Q: A tyrosine lies on a strand of the target, with a glutamate two places along. The target is a halobacterial output domain-containing protein from Nocardia cyriacigeorgica, or possibly one domain of it, and the design is a 91-residue minibinder.

Target sequence: MHVFTVTLGSLRCHHQSYEEQAMATVTITRVYCVKEASGTDLDSLGSVIGDAFRSTLPRELSDGISPGDAVESIADLVVAIDEVSASPDDLFITTDTDGDIDNSIWPPDKDTQEIQRRQLLTPNVSVEFTDAVNISLWDEDTSGNDLLASVQAFETEMGTVQTKFGYSEVEGSAYYVTYRVE

Starting binder: DDGVRRSRLEATVERDGLDIDVDLRAEVNGDGNAILNSVATARTPDGRVFRAHLNVVRRDFDDTLEDMPEEVVRARIEAIVDAVLRRLRAQ

Predicted structure:
Amino acid sequence: MHVFTVTLGSLRCHHQSYEEQAMATVTITRVYCVKEASGTDLDSLGSVIGDAFRSTLPRELSDGISPGDAVESIADLVVAIDEVSASPDDLFITTDTDGDIDNSIWPPDKDTQEIQRRQLLTPNVSVEFTDAVNISLWDEDTSGNDLLASVQAFETEMGTVQTKFGYSEVEGSAYYVTYRVE
Amino acid sequence: DDGVRRSRLEATVERDGLDIDVDLRAEVNGDGNAILNSVATARTPDGRVFRAHLNVVRRDFDDTLEDMPEEVVRARIEAIVDAVLRRLRAQ
């Protein structure tokens, strides 16, 4: 068994710059709501959304189809969504999974922005990261914030624009997130 | 620790003569919400790269991918593999 020993006899010098560690910047450009969180039929709707997305939706974006057009092309999903009445989500965005609005990166000043099905928001907010970062969407609620969706951006996506789908089987919410990495 | 349990599973699945790389990353927070971020990558013989992503929040998730029932993990792998193959076939 070989054991690696790191010697600190140096120190010196060097520096540098840690080089940074290659830092990338993600800019979240669009958030499209497929379905806001449900109030009363959560478990049954979350299952329907999950089944639709496991079987159908991932291919639509490969053909350059917008998130809205992709969703509207799936009749059973549209019917399932439209049969549920729900209040708009009070959206804020973090890069963690804790749901603390004090860690919100958008909207500014720990505010929220209402969003509901078929609505598009353009946050245009940027965060530096290394390797990978979650983009987590939350609904602010008096009884505790609800995680609506969480997608991951990767440093290996540098120079590209990505649109990723996230959904919650718990909250019955579904969102597309568009971002670029540079 | 911060009450968040993280795990990662990497696998390669052979389908249709292609090796498809799958990366599953799971995170369970202190409230029992489990986030599963999945990506599958297929590379064609001519060097083109196709990816599919699936990102889900659920509650009935074990703390780590190693502790999940095998059939649940397999179903997630099969779902994301099928997704990337659908993107590839649309070309």

How do they meet?

A: The binder's fourth strand pairs with the target's backbone at that tyrosine, Tyr167, and that glutamate, Glu169. All structures and binding effects here are computed, not measured. Mutated residues are the binder's, and the residues they touch are the target's.

Q: Step 1 is Val56Ser/Arg58His/Arg87Leu. Val56 packs on Tyr167 and Glu169, Arg58 forms a salt bridge with Glu169, and Arg87 touches Ser62. What happens?

A: Predicted affinity falls. Ser56 keeps only Tyr167, His58 trades the salt bridge for a hydrogen bond, and Leu87 has no steady partner. These losses may add up. The starting design remains the baseline, which changes only when a variant scores above it.

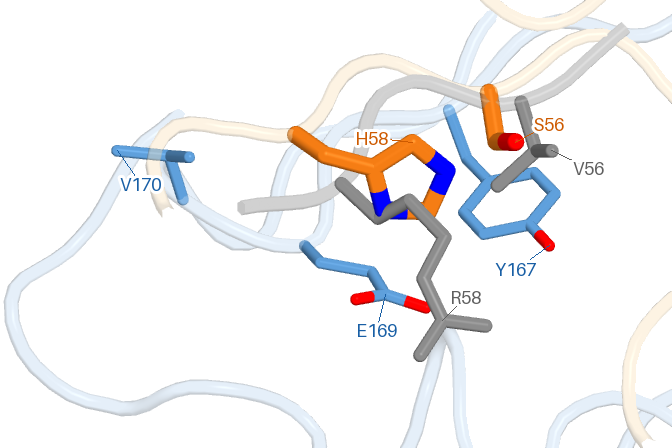
Arg58His and Val56Ser near target Tyr167, Glu169 and Val170, with old side chains gray, new ones orange and target residues blue. Only one of the repeated predictions is pictured each time, with dashes for its possible hydrogen bonds; the text goes by what most predictions agree on, which may be fewer bonds.

Q: Step 2 is Asn55Ile/Arg87Tyr. Asn55 packs on Val151 and hydrogen-bonds to the backbone of Phe165 and Tyr167, while Arg87 rests on Ser62.

A: It scores far below the baseline, and no reliable pose emerges. A branched side chain may crowd the paired strands, though Tyr87 could contribute.

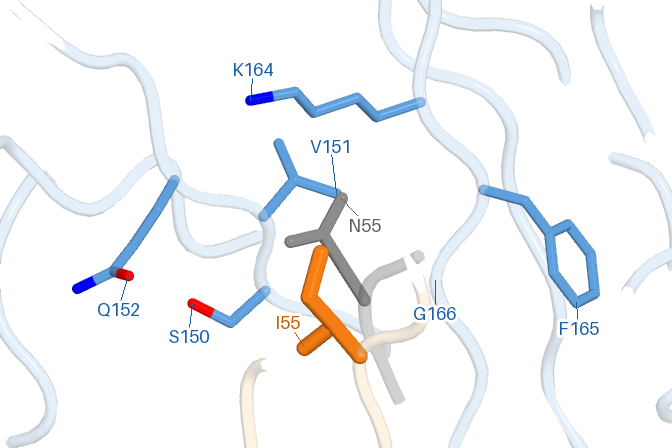
Asn55Ile near target Val151 and Phe165.

Q: What about step 3, Asn37Gly/Asn55Gly/Ala90Arg? Besides Asn55, it replaces Asn37, which bonds to Asn134 and Ser150 and packs on Gln152, and Ala90, which grazes Asp63.

A: Predicted affinity falls sharply. Gly55 still pairs through its backbone and Arg90 reaches Thr56 and Leu57, but Gly37 hardly meets Gln152. Emptying position 37 may be the main cost.

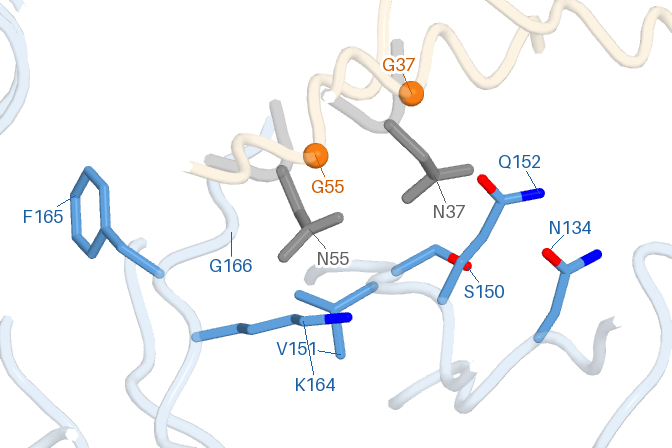
Asn55Gly and Asn37Gly near target Asn134, Gln152 and Phe165.

Q: Step 4, Val56Asp/Arg76Glu, puts acids where Val56 touches Tyr167 and Glu169 and where Arg76 forms a salt bridge with Glu169.

A: The pair is predicted to be tolerated, with no gain. Asp56 still packs on Tyr167, despite the like charge of Glu169 nearby, and Glu76 loses contact. That salt bridge seems dispensable.

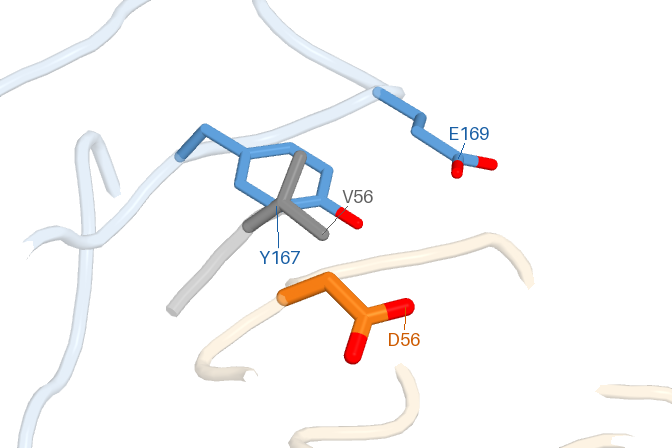
Val56Asp beside target Tyr167 and Glu169.

Q: Step 5 is Asn37His/Ala90Arg, replacing the asparagine at Asn134, Ser150 and Gln152 and the alanine near Asp63.

A: It scores level with the baseline. His37 lies across Ser150, Val151 and Gln152, bonding to the first and last, which may offset losing Asn134. Arg90 bonds to the backbone of target Arg59, close to its like charge.

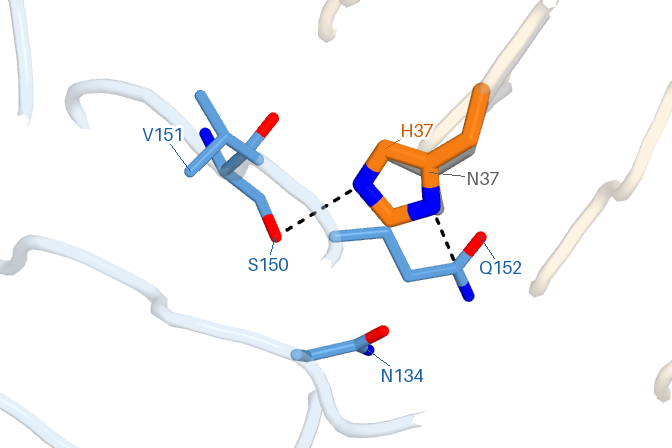
Asn37His near target Asn134, Ser150, Val151 and Gln152.

Q: In step 6, Ile35Leu/Asn55Glu, Ile35 starts against Thr97 and Leu147, and Asn55 against Val151 and the paired strand.

A: This is predicted to be severely damaging, leaving no dependable pose. A longer, charged residue may not fit at 55, but Leu35 is not tested separately.

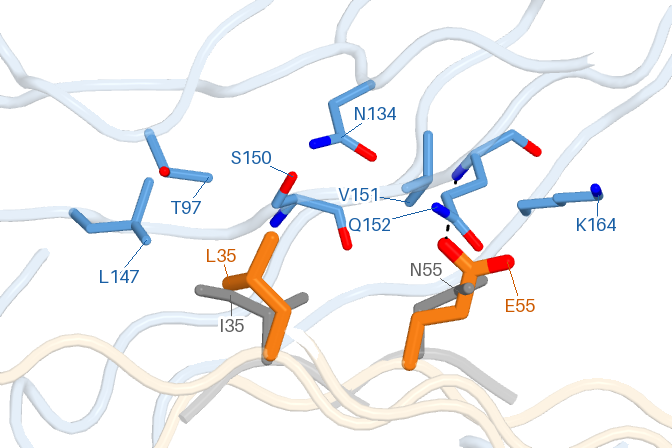
Asn55Glu and Ile35Leu near target Thr97, Leu147 and Val151.

Q: And step 7, Glu27Tyr/Asn55Val/Arg87Leu? Glu27 hydrogen-bonds to Thr97, Asn55 sits on Val151, and Arg87 on Ser62.

A: It is far inferior by the score, and its placement is uncertain. Valine branches like isoleucine, so crowding at 55 is plausible, although either other mutation could matter.

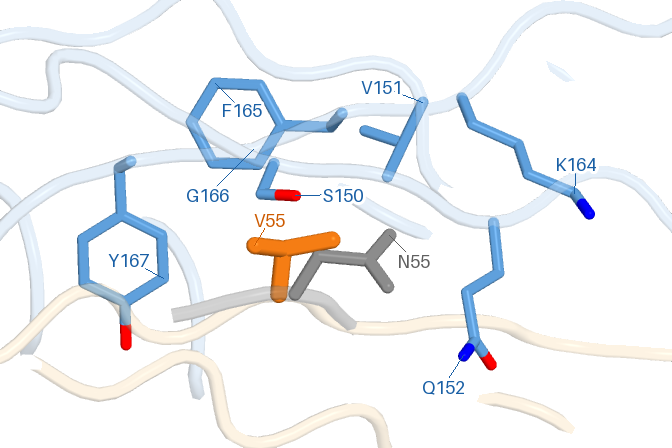
Asn55Val, laid onto the earlier design's pose, near target Val151, Phe165 and Tyr167.

Q: Step 8 is Asn37Gln/Arg86Glu. Asn37 bonds to Asn134 and Ser150, and Arg86 packs on target Arg59.

A: It scores below the baseline. Gln37 gives up both bonds and leans on Gln152 and Phe154, while Glu86 finds no lasting contact. The longer amide may fit this patch less well.

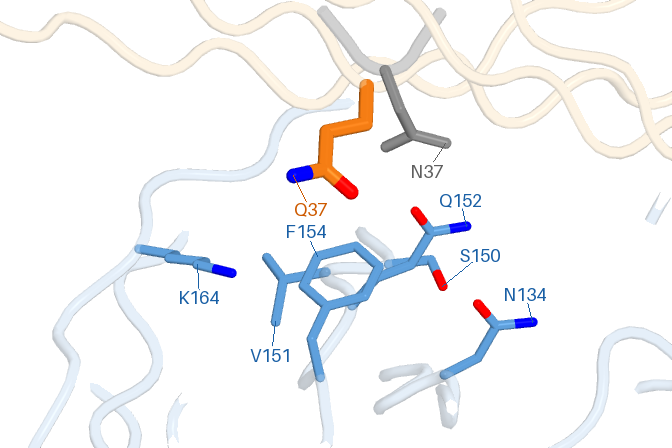
Asn37Gln near target Asn134, Ser150, Gln152 and Phe154.

Q: Step 9, Ile35Gln/Asn55Met, changes the residue on Thr97 and Leu147 and the one on Val151. How does it fare?

A: Predicted affinity drops steeply, and the pose cannot be trusted. Every replacement at 55 other than glycine has done this, suggesting limited room, though always alongside other mutations.

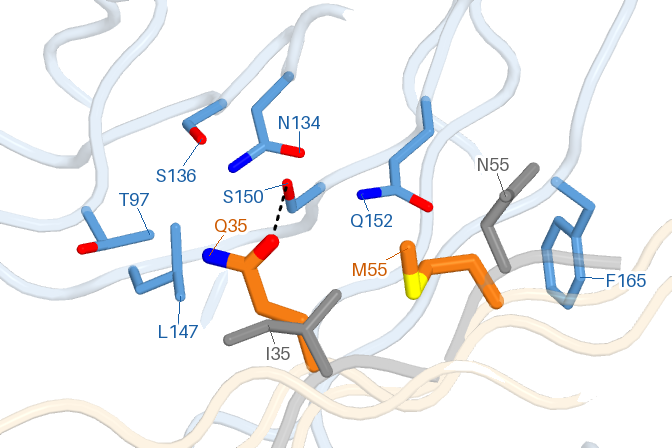
Asn55Met and Ile35Gln near target Thr97, Leu147 and Phe165.

Q: Step 10 is Ile35Ala/Asn37Phe/His53Tyr. Ile35 touches Thr97 and Leu147, Asn37 bonds to Asn134 and Ser150, and His53 packs on Lys164.

A: It is superior by the score and becomes the baseline. Phe37 covers Ser150, Val151 and Gln152, Tyr53 stays on Lys164, and Ala35 only brushes the target. In the shifted pose, binder Glu27 gains a bond to Asn134. A flat ring may suit this strand surface, but the three mutations share the credit.

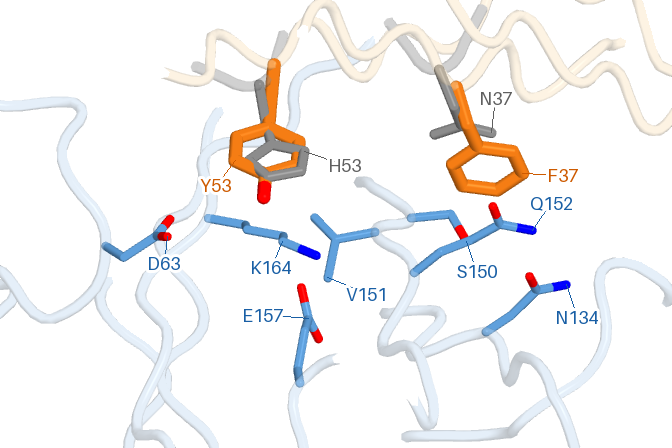
Asn37Phe and His53Tyr near target Ser150, Val151, Gln152 and Lys164.

Q: Step 11 is Glu27Lys/Arg58Trp/Arg59Gln. Glu27 now bonds to Thr97 and Asn134, Arg58 pairs with Glu169, and binder Arg59 packs on Val170.

A: The set is predicted to be highly damaging, with no credible pose. Three charges change at once, possibly disturbing both sides of the interface.

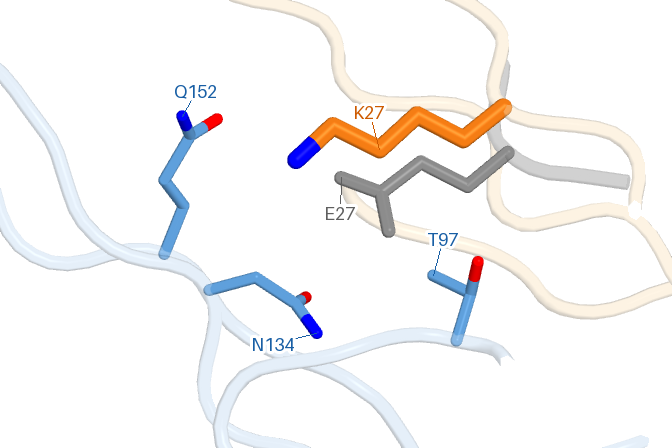
Glu27Lys near target Thr97, Asn134 and Gln152.

Q: What of step 12, Ala11Val/Val57Phe/Arg87Lys? Ala11 skims Leu11, Val57 packs by Leu147 and Ser168 while pairing with Tyr167 and Glu169, and Arg87 touches Ser62.

A: It scores far below the baseline. Phe57 keeps the backbone bonds and reaches Val170, Val11 has no steady contact, and Lys87 forms a salt bridge with Asp69. Binder Asn29 loses its bond to Thr97, perhaps because the bulky ring displaces the binder.

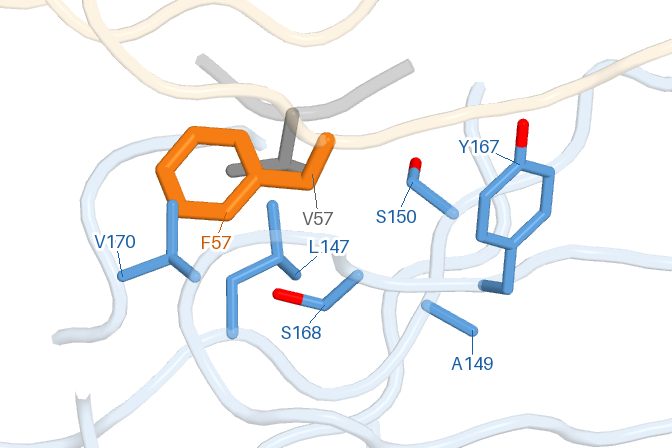
Val57Phe among target Leu147, Ala149, Ser168 and Val170.

Q: Step 13, Arg25Met/Tyr53Asn/Arg87Lys, alters the residues on Phe154, Lys164 and Ser62, respectively.

A: Predicted affinity falls. Met25 leaves Phe154 and just grazes Gln152, Asn53 still touches Lys164, and Lys87 loses its partner. Reduced packing is a likely cause.

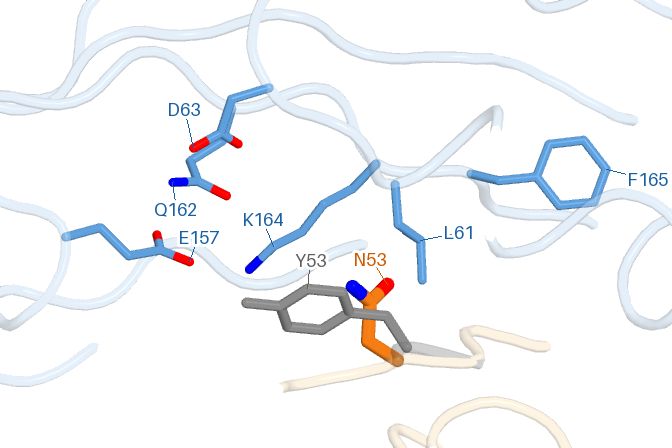
Tyr53Asn near target Gln162, Lys164 and Phe165.

Q: Step 14 is Glu10Ser/Phe37Met/Arg87Lys. Glu10 bonds to His14, Phe37 spans Ser150 to Gln152, and Arg87 meets Ser62.

A: This variant is inferior by the score. Ser10 loses that bond, but Met37 touches the same three residues and Lys87 packs on Pro58 and Ser62. The contacts offer no clear explanation.

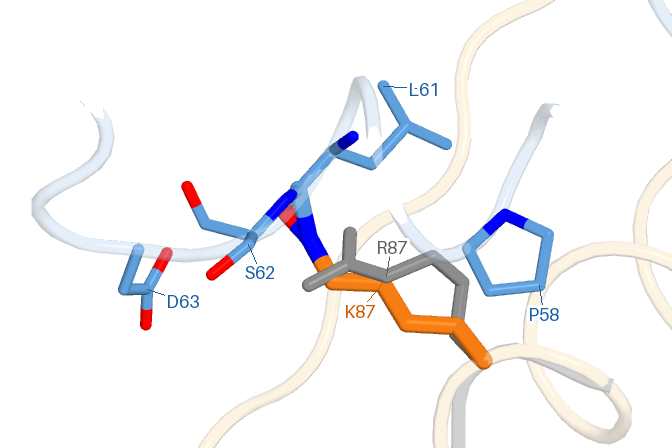
Arg87Lys near target Pro58 and Ser62.

Q: In step 15, Val4Gln/Arg25Val, Val4 lightly touches Thr97 and Arg25 packs on Phe154. The result?

A: The pair is predicted to be damaging. Neither new residue holds a contact, and binder Glu27 loses its bond to Thr97. As with methionine, Phe154 loses its partner, hinting that arginine's long, flat-ended side chain helps here.

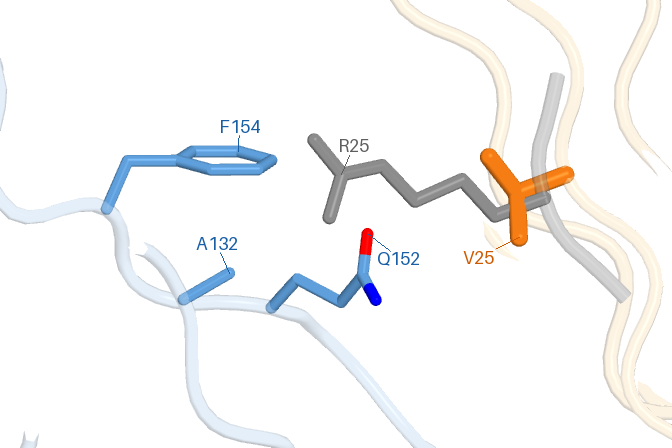
Arg25Val near target Ala132, Gln152 and Phe154.

Q: Step 16 is Asn55Gly/Arg86Lys. Asn55 still meets Val151, Phe165 and Tyr167, and Arg86 now packs on target Arg54.

A: Predicted affinity is about unchanged. Gly55 makes backbone bonds with Phe165 and Tyr167, and Lys86 makes only glancing contacts. Binder Val39 and Tyr53 settle on Phe154, while binder Arg58 loses its salt bridge. Position 55 apparently needs a fitting backbone more than the amide. Neither mutation is kept.

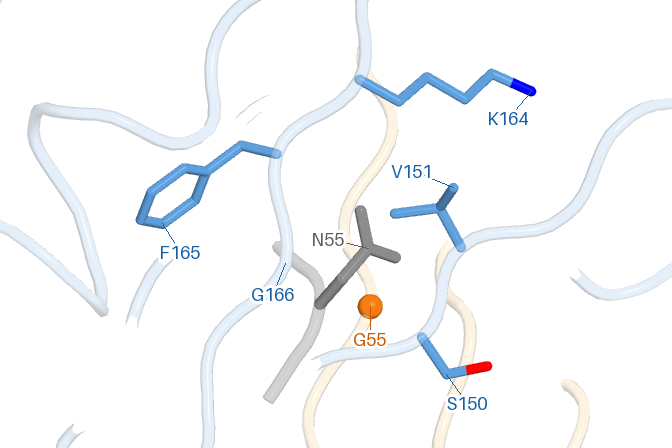
Asn55Gly near target Val151, Phe165 and Gly166.

Q: Step 17, Asp62Pro/Leu65Phe, is in a binder loop. Asp62 has no steady target contact, and Leu65 packs on Phe4.

A: Predicted affinity rises, and this becomes the baseline. The pose shifts, yet neither new residue steadily touches the target, so contacts do not explain the gain. Proline might stiffen the loop.

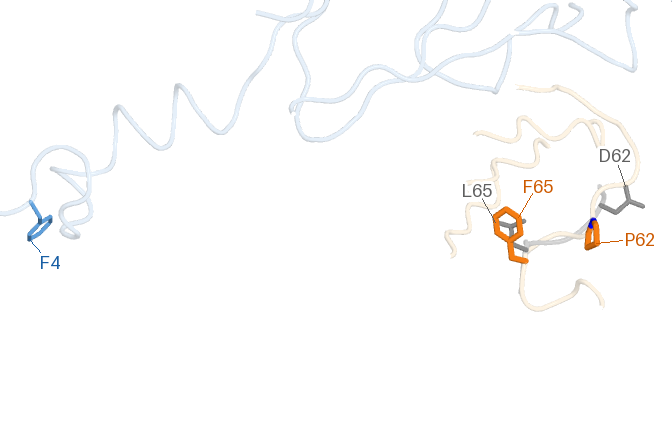
Leu65Phe and Asp62Pro, shown with target Phe4.

Q: Step 18 is Asn29Tyr/Phe37Met. Asn29 bonds to the backbone of Thr97, and Phe37 lies on Ser150, Val151 and Gln152.

A: It is far inferior by the score. Tyr29 packs on Thr97 and Leu147 without that bond, Met37 slides to Gln152 and Phe154, and binder Glu27 leaves Thr97. The larger residue at 29 may push this edge out of place.

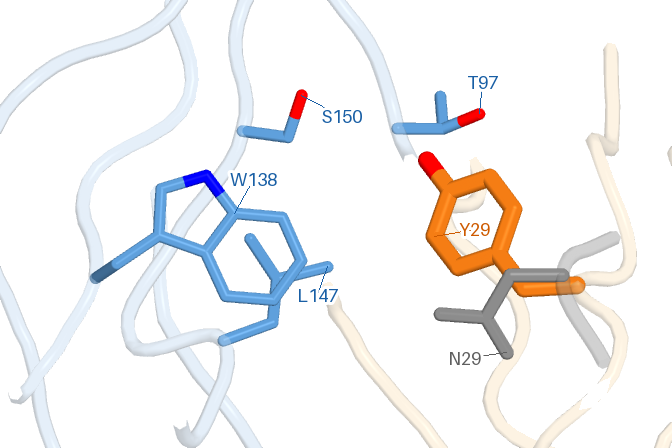
Asn29Tyr near target Thr97, Trp138 and Leu147.

Q: Which design is best overall?

A: The one from step 17, carrying Ile35Ala/Asn37Phe/His53Tyr/Asp62Pro/Leu65Phe. It scores above the start, and its interface is predicted with confidence.

Final binder: DDGVRRSRLEATVERDGLDIDVDLRAEVNGDGNAALFSVATARTPDGRVFRAYLNVVRRDFPDTFEDMPEEVVRARIEAIVDAVLRRLRAQ

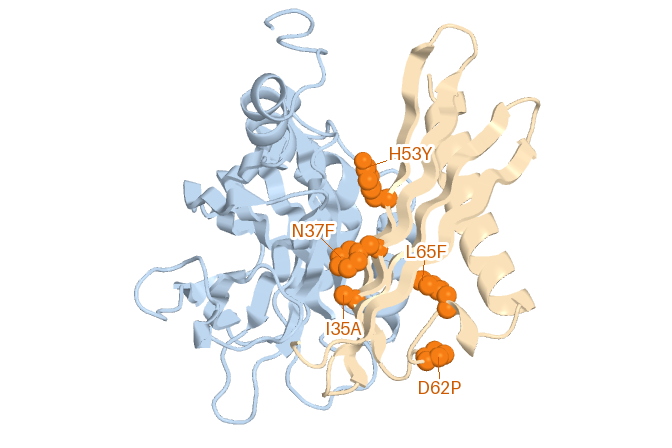
The final complex, with the target pale blue, the binder pale orange and side chains that differ from the start as orange spheres.

Q: What does this target want from a binder?

A: The predictions favor a strand that pairs with target Phe165, Tyr167 and Glu169, with asparagine or glycine at binder position 55 and a compact valine at 57. Beside it, they favor rings at 37, over Ser150 to Gln152, and at 53, against Lys164, in a design with alanine at 35 and the Pro62/Phe65 loop. They also favor keeping binder Glu27 and Asn29 as hydrogen-bond partners for Thr97, and arginine at 25 and 87. Salt bridges to Glu169 appear less essential.

They disfavor branched or longer side chains at 55, bulky rings at 29 or 57, and glycine, glutamine or methionine at 37. Since every step combines mutations, each single-position preference remains an inference.